Designing a minibinder against a bacterial Stage 0 sporulation protein A homolog

The target, a Stage 0 sporulation protein A homolog: MKKTILVIDDSPFVVNQIKEITAHTEYEVIGHAKTGEAGIEIFKELHPDIITLDIIMPGIDGMETAKEILNLDADANILMLSSLCDNGTLEEVKSIGLKYLLPKPIEAGLLLATFELLTKR

The starting binder, 82 residues long: SREEMMLREVNEIIRKVESKKLRKLAEELKDELLEEFRRAKDGQEQLFVVIRFVRENLKDPKERDIMYGVFVKIQMVFPEYQ

Backbone model:
Amino acid sequence: MKKTILVIDDSPFVVNQIKEITAHTEYEVIGHAKTGEAGIEIFKELHPDIITLDIIMPGIDGMETAKEILNLDADANILMLSSLCDNGTLEEVKSIGLKYLLPKPIEAGLLLATFELLTKR
Amino acid sequence: SREEMMLREVNEIIRKVESKKLRKLAEELKDELLEEFRRAKDGQEQLFVVIRFVRENLKDPKERDIMYGVFVKIQMVFPEYQ
């Protein structure tokens, strides 16, 4: 049974990239949202195994989106993505209870490796 | 000792890497990850070490992907994932 992914990112290139990377893997993109608000609603409907969430949408909307999802499900597997992947950003991500932040541009092997780390228990 | 058993598992993972070039880099990566383990750093700090190491030493996406796979296997040996 495949592990399901919700992609919350306003970039169609990122969504297509994740779909291409996960084709022929044990992962499957089952939903996509271009805004945090839409992403939260789709999360409630689909209950995905993994959420990939862009930090850089106008402002820091990704961080607020992550907080709302964690409020709904404290065990949600959220992987933050950012063009700016520094220690300050990592500290923000950790402060809301998340473990992983990946830089853009996305590397296929790194994405899949991190999915494995996120879902291992 | 437990650390000796973990090192044996990590060495077996590295031995199975078919490329001589990548095996050598995996040995260097192992040393950096063992330092992170001894410092009780979290998995994200180890991930940053791997990302920096791979990007500094390799440009070929296929070689990078192999090394990220090696990292996952090594990371799974460490206590925080057991």

The binder laid helices 3 and 4 across a largely hydrophobic surface that included target L90, Y100, P103, L110, A113 and L117. Charged residues accompanied this patch: target K94 formed salt bridges with binder D42 and E45, and target E107 with binder R55 and R64. All structures and binding effects described here were computed, and none was measured. Each mutant was made from the best binder so far, the incumbent, and compared with it.

1. D31→E made no appreciable difference in silico. This position in helix 2 had no lasting contact with the target as either acid, so the extra methylene presumably had little to act on. The starting design remained the incumbent.

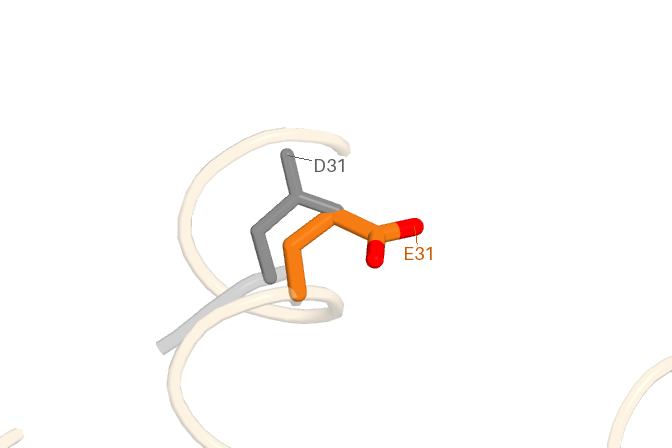
D31→E, with the old side chain gray and the new one orange; target residues, blue in close-ups, are too distant to appear here. The close-ups each come from a single predicted structure, whose polar contacts are dashed; the text goes by what most predictions agree on, which may be fewer bonds.

2. R64→K with D65→L, both in helix 4, underperformed the incumbent. Lysine preserved the salt bridge to target E107, but leucine only grazed target G109, whose backbone the aspartate had hydrogen-bonded. Binder R55 also lost its bridge to target E107, and binder I51 its packing against target P103. The cost could not be assigned to either change alone.

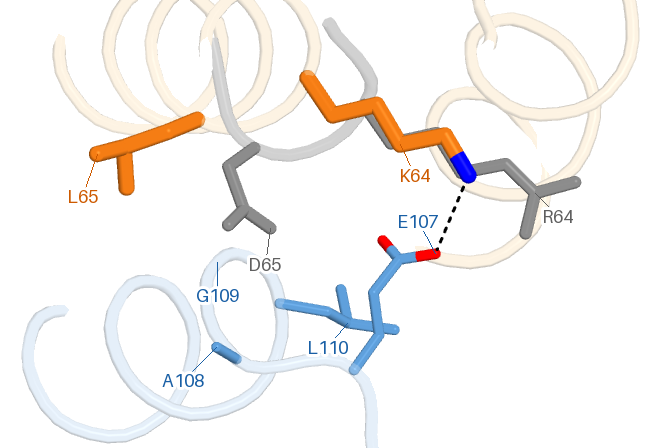
R64→K and D65→L beside target E107, A108, G109 and L110.

3. Q44→A, in helix 3, came out level with the incumbent and was not kept. Glutamine had rested against target L90, Y100 and L101 and hydrogen-bonded to the L101 backbone, whereas alanine met only target K99. Binder E45 also came near the like charge of target E91. The contacts did not explain why this was tolerated.

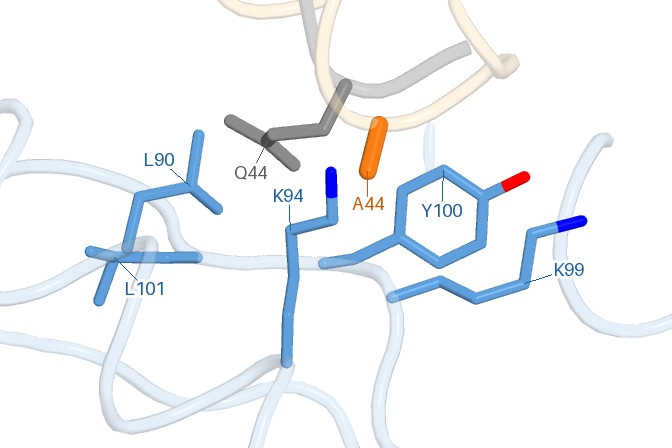
Q44→A with target L90, K94, K99, Y100 and L101.

4. L47→F, in helix 3, was disfavored by the calculation. Leucine had touched target Y100, and the ring reached target L102, L110, T114 and L117 as well. Contacts shifted elsewhere too, and binder E45 lost its salt bridge. The rigid ring may have fitted awkwardly; touching more residues did not make a better design.

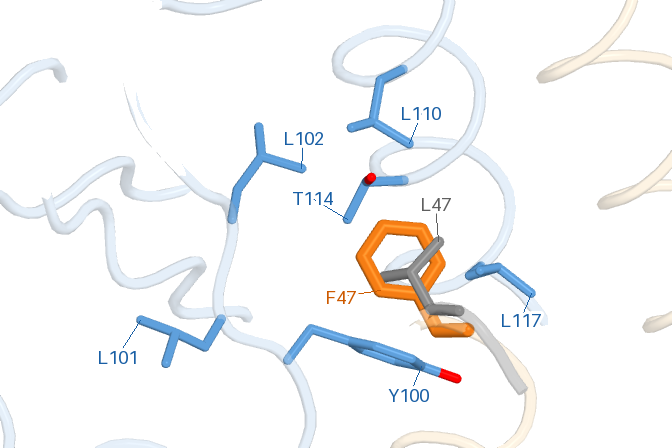
L47→F among target Y100, L102, L110, T114 and L117.

5. D42→Y left the prediction essentially unchanged. The loop aspartate had paired with target K94, while tyrosine found no stable partner. Binder E45 still bridged to that lysine and may have cushioned the loss. The starting design stayed in place.

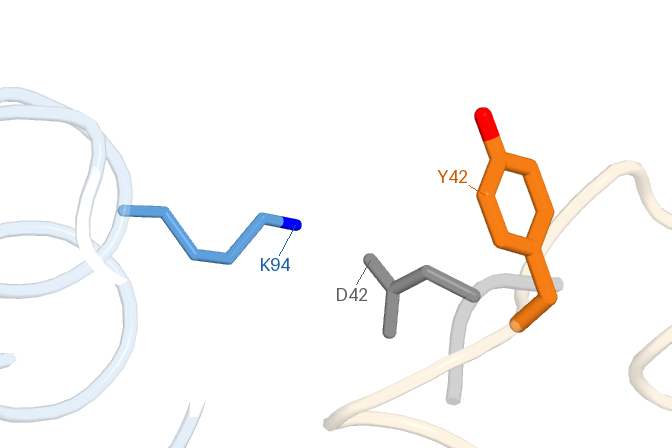
D42→Y near target K94.

6. I51→W outperformed the starting design in silico and became the incumbent. Both side chains reached from helix 3 to target P103 and L110, and tryptophan plausibly covered this nonpolar patch more fully. Binder L47 gained contact with target T114, and binder D65 with target A108. The mutant advanced despite losing the bridge from binder E45 to target K94 and some packing by binder F71 and V72.

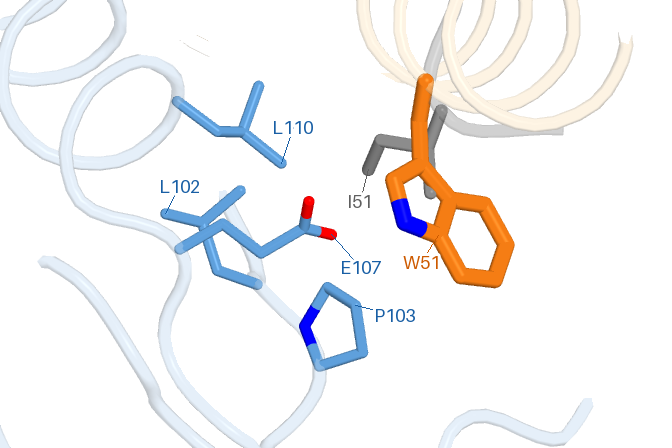
I51→W with target L102, P103, E107 and L110.

7. L47→P with D65→M underperformed by a wide margin. Binder L47 had been nestled among target Y100, L102, L110, T114 and L117, and binder D65 had hydrogen-bonded to the backbone of target G109. The mutant could not be placed reliably on the target, so its contacts were unknown. Proline, lacking a backbone amide hydrogen, may have disrupted helix 3, although its effect was not isolated.

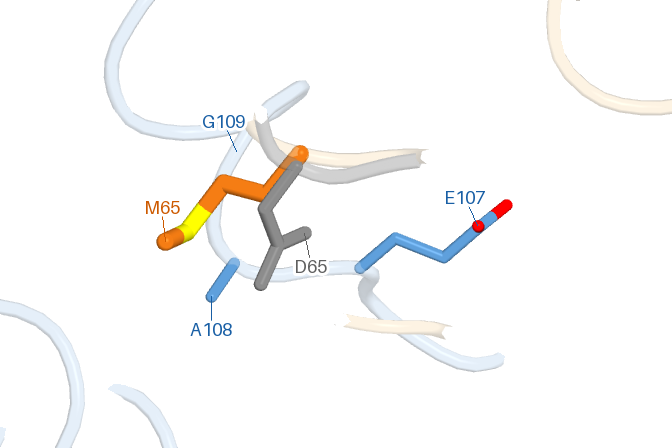
D65→M, laid onto the incumbent's pose, beside target E107, A108 and G109.

8. M5→E was neither favored nor disfavored, and the incumbent stood. Neither residue at this helix 1 position engaged the target consistently, which probably explained why the added charge mattered little.

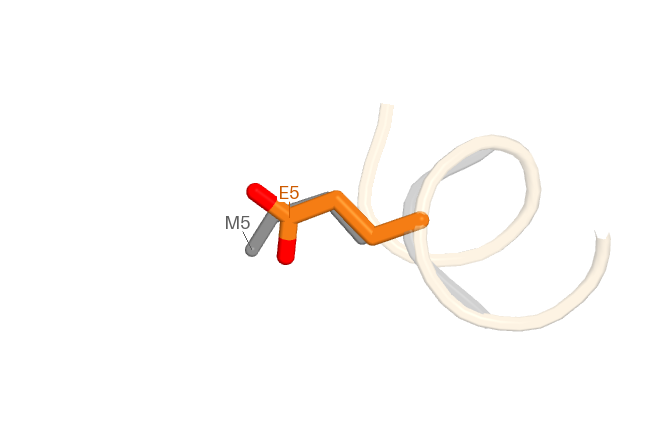
M5→E, with no target residue near enough to be drawn.

9. D42→Y, now on the W51 incumbent, was strongly disfavored by the calculation. Tyrosine again gave up the salt bridge to target K94 without replacing it. This time the binder shifted on the target, binder R55 parted from target E107, and binder L47 and D65 lost some packing. With the E45 bridge already gone, D42 may have become a more important anchor. A change tolerated in one background proved costly in another.

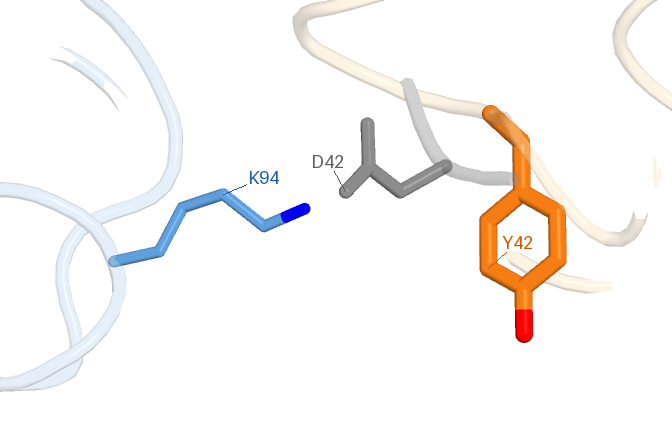
D42→Y in the W51 background, near target K94.

10. Q82→N performed about as well as the incumbent and was not adopted. Shortening the amide side chain at the binder's C terminus altered little, as neither version held a steady contact with the target.

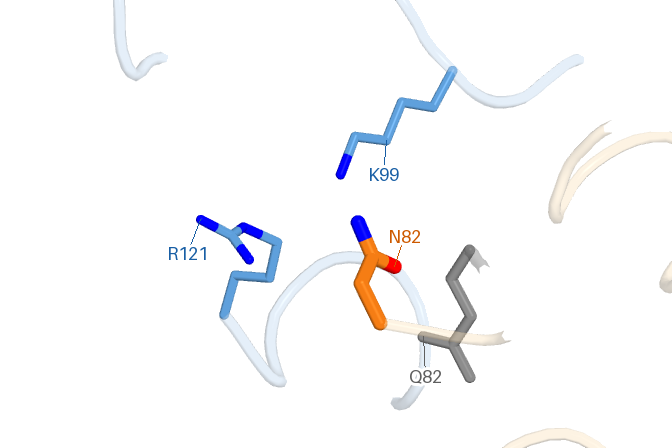
Q82→N, with the old binder laid onto the new pose, near target K99 and R121.

11. D42→Y with W51→L greatly underperformed in silico. Tyrosine again lacked a partner, and leucine touched target P103 but no longer target L110. Binder E45 recovered its bridge to target K94, so that bridge was evidently no guarantee of rescue. Because D42→Y alone had been very costly on this incumbent, the share due to leucine remained uncertain.

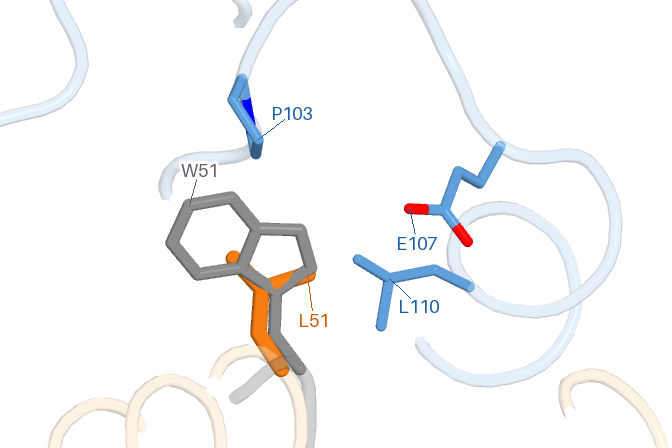
W51→L with target P103, E107 and L110.

12. D65→S with P79→Q, both in helix 4, produced no clear change, and neither was kept. Serine merely brushed target G109, giving up the backbone hydrogen bond and the packing against target A108. Glutamine hydrogen-bonded to target K120, where proline had made no lasting contact. The effects may have cancelled, or both may have been small.

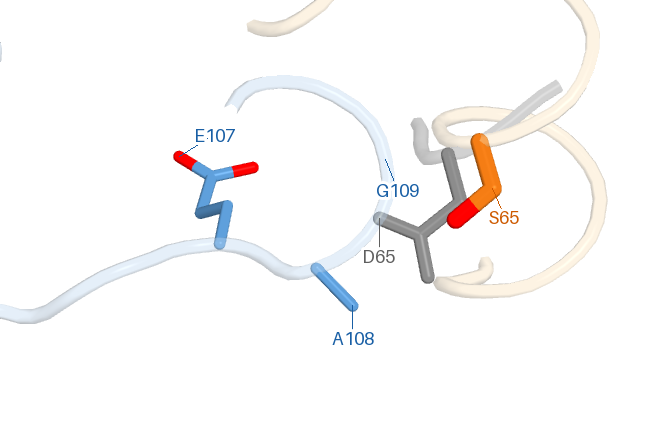
D65→S beside target E107, A108 and G109.

13. Q75→H, in helix 4, was heavily disfavored. Histidine lay against target L117 as glutamine had, but binder V72 exchanged target L117 for E116, binder L47 lost target T114, and binder D65 lost target A108. One inference was that a stiff ring here disturbed the seating of neighboring side chains.

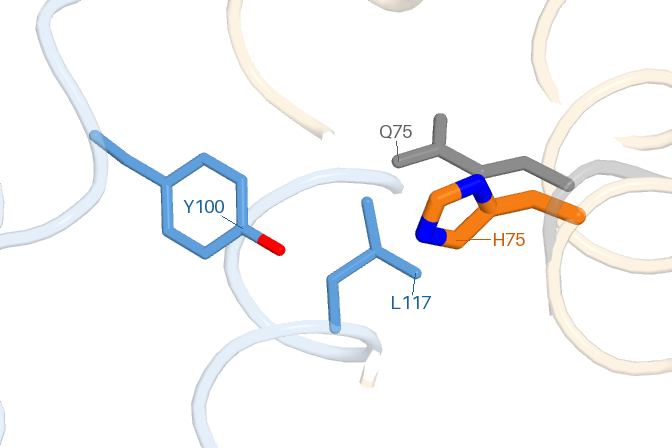
Q75→H with target Y100 and L117.

14. P79→M was favored by the calculation and joined W51 in a new incumbent. Unlike proline, methionine reached the target, lightly touching its Y100 and L117, while binder M76 gained a backbone hydrogen bond to target K120. Such light packing suggested that part of the benefit came from freeing the end of helix 4 from proline's constraints.

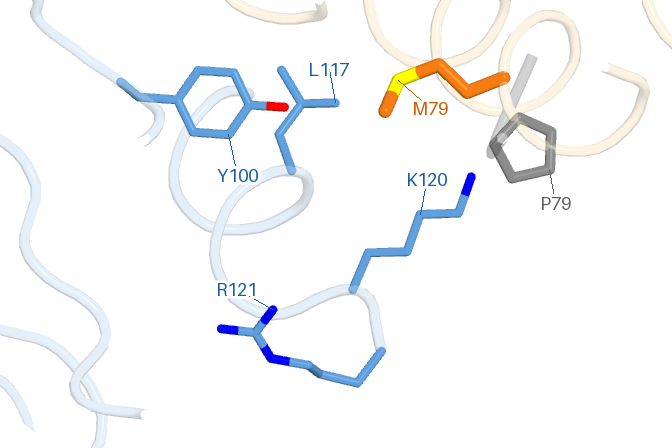
P79→M with target Y100, L117, K120 and R121.

15. G43→V with Q75→F underperformed the incumbent severely. In helix 3, valine pressed against target Y100, which glycine had hardly reached, and phenylalanine maintained the contact with target L117. Binder L47, however, lost target Y100, T114 and L117. The added bulk may have crowded it out. This agreed with the histidine result at position 75, though valine could also have been responsible.

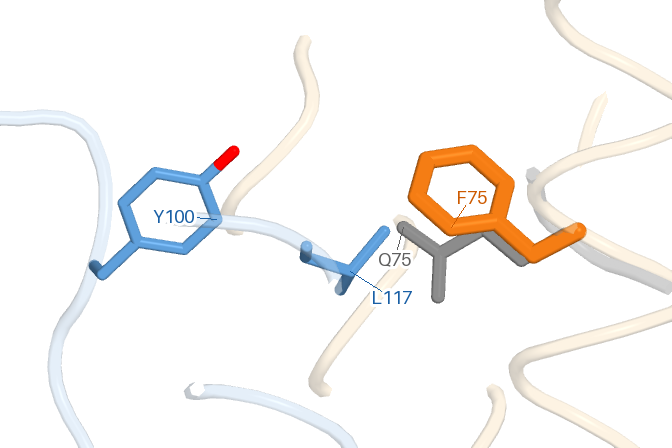
Q75→F with target Y100 and L117.

16. Q75→L roughly matched the incumbent in silico, so glutamine stayed. Leucine also lay against target L117. Binder M79 packed more closely on that residue and binder F48 reached target C85, but binder L47 lost target T114 and L117, and binder M76 its hydrogen bond. Position 75 thus seemed more sensitive to shape than to polarity.

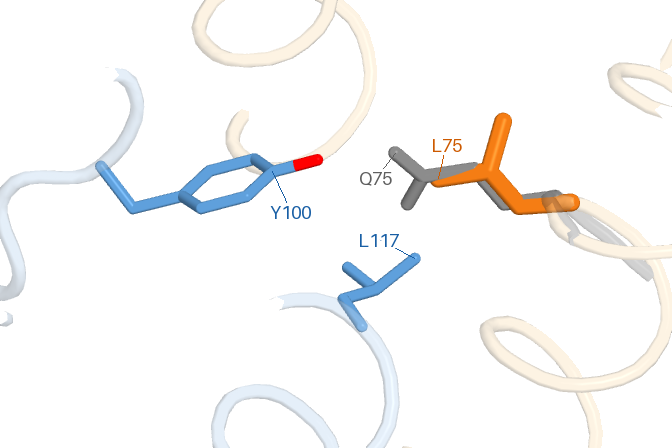
Q75→L with target Y100 and L117.

17. F48→M with W51→M outperformed the incumbent in silico, and both changes were kept. The methionines in helix 3 preserved the partners of the aromatic residues: target L90 for position 48, and target P103 and L110 for position 51. Binder M76 gained target E116, while binder Q44 and L47 lost some packing. Flexible side chains may have conformed better to the surface, but the contacts gave no clear explanation, and neither change was tested alone.

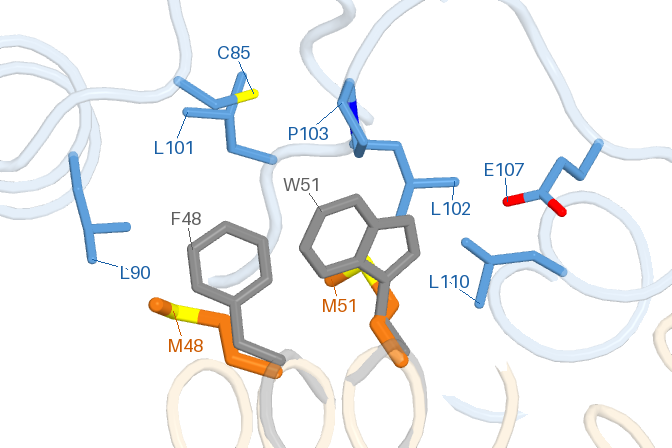
F48→M and W51→M among target C85, L90, P103 and L110.

The best design carried F48→M, I51→M and P79→M. The calculation favored it over the start by a large margin and predicted its interface with confidence.

Its sequence: SREEMMLREVNEIIRKVESKKLRKLAEELKDELLEEFRRAKDGQEQLMVVMRFVRENLKDPKERDIMYGVFVKIQMVFMEYQ

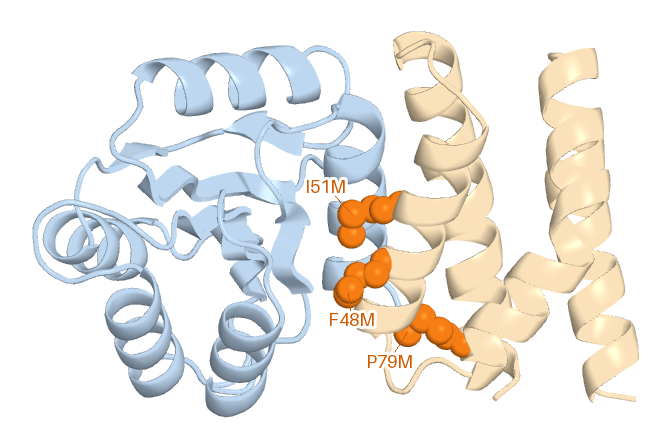
The final complex, with the target pale blue, the binder pale orange and the changed side chains M48, M51 and M79 as orange spheres.

The predictions favored a binder that met this target's hydrophobic surface with adaptable nonpolar side chains: leucine at 47 against target Y100 and L117, and methionines at 48 and 51 against target L90, P103 and L110. Tryptophan also improved on isoleucine at 51. In helix 4, binder Y68, V72 and M76 extended the packing, though they were never varied. Position 75 accepted glutamine or leucine, and methionine was preferred to proline at 79.

Around that core, the favored design kept binder D42 paired with target K94, binder R55 and R64 paired with target E107, and hydrogen bonds from binder Q44 and D65 to the target backbone, although those hydrogen bonds appeared dispensable in some mutants. The predictions argued against phenylalanine at 47, histidine at 75 and, once W51 was present, tyrosine at 42. Proline at 47 and phenylalanine at 75 were also suspect, on the weaker evidence of paired changes.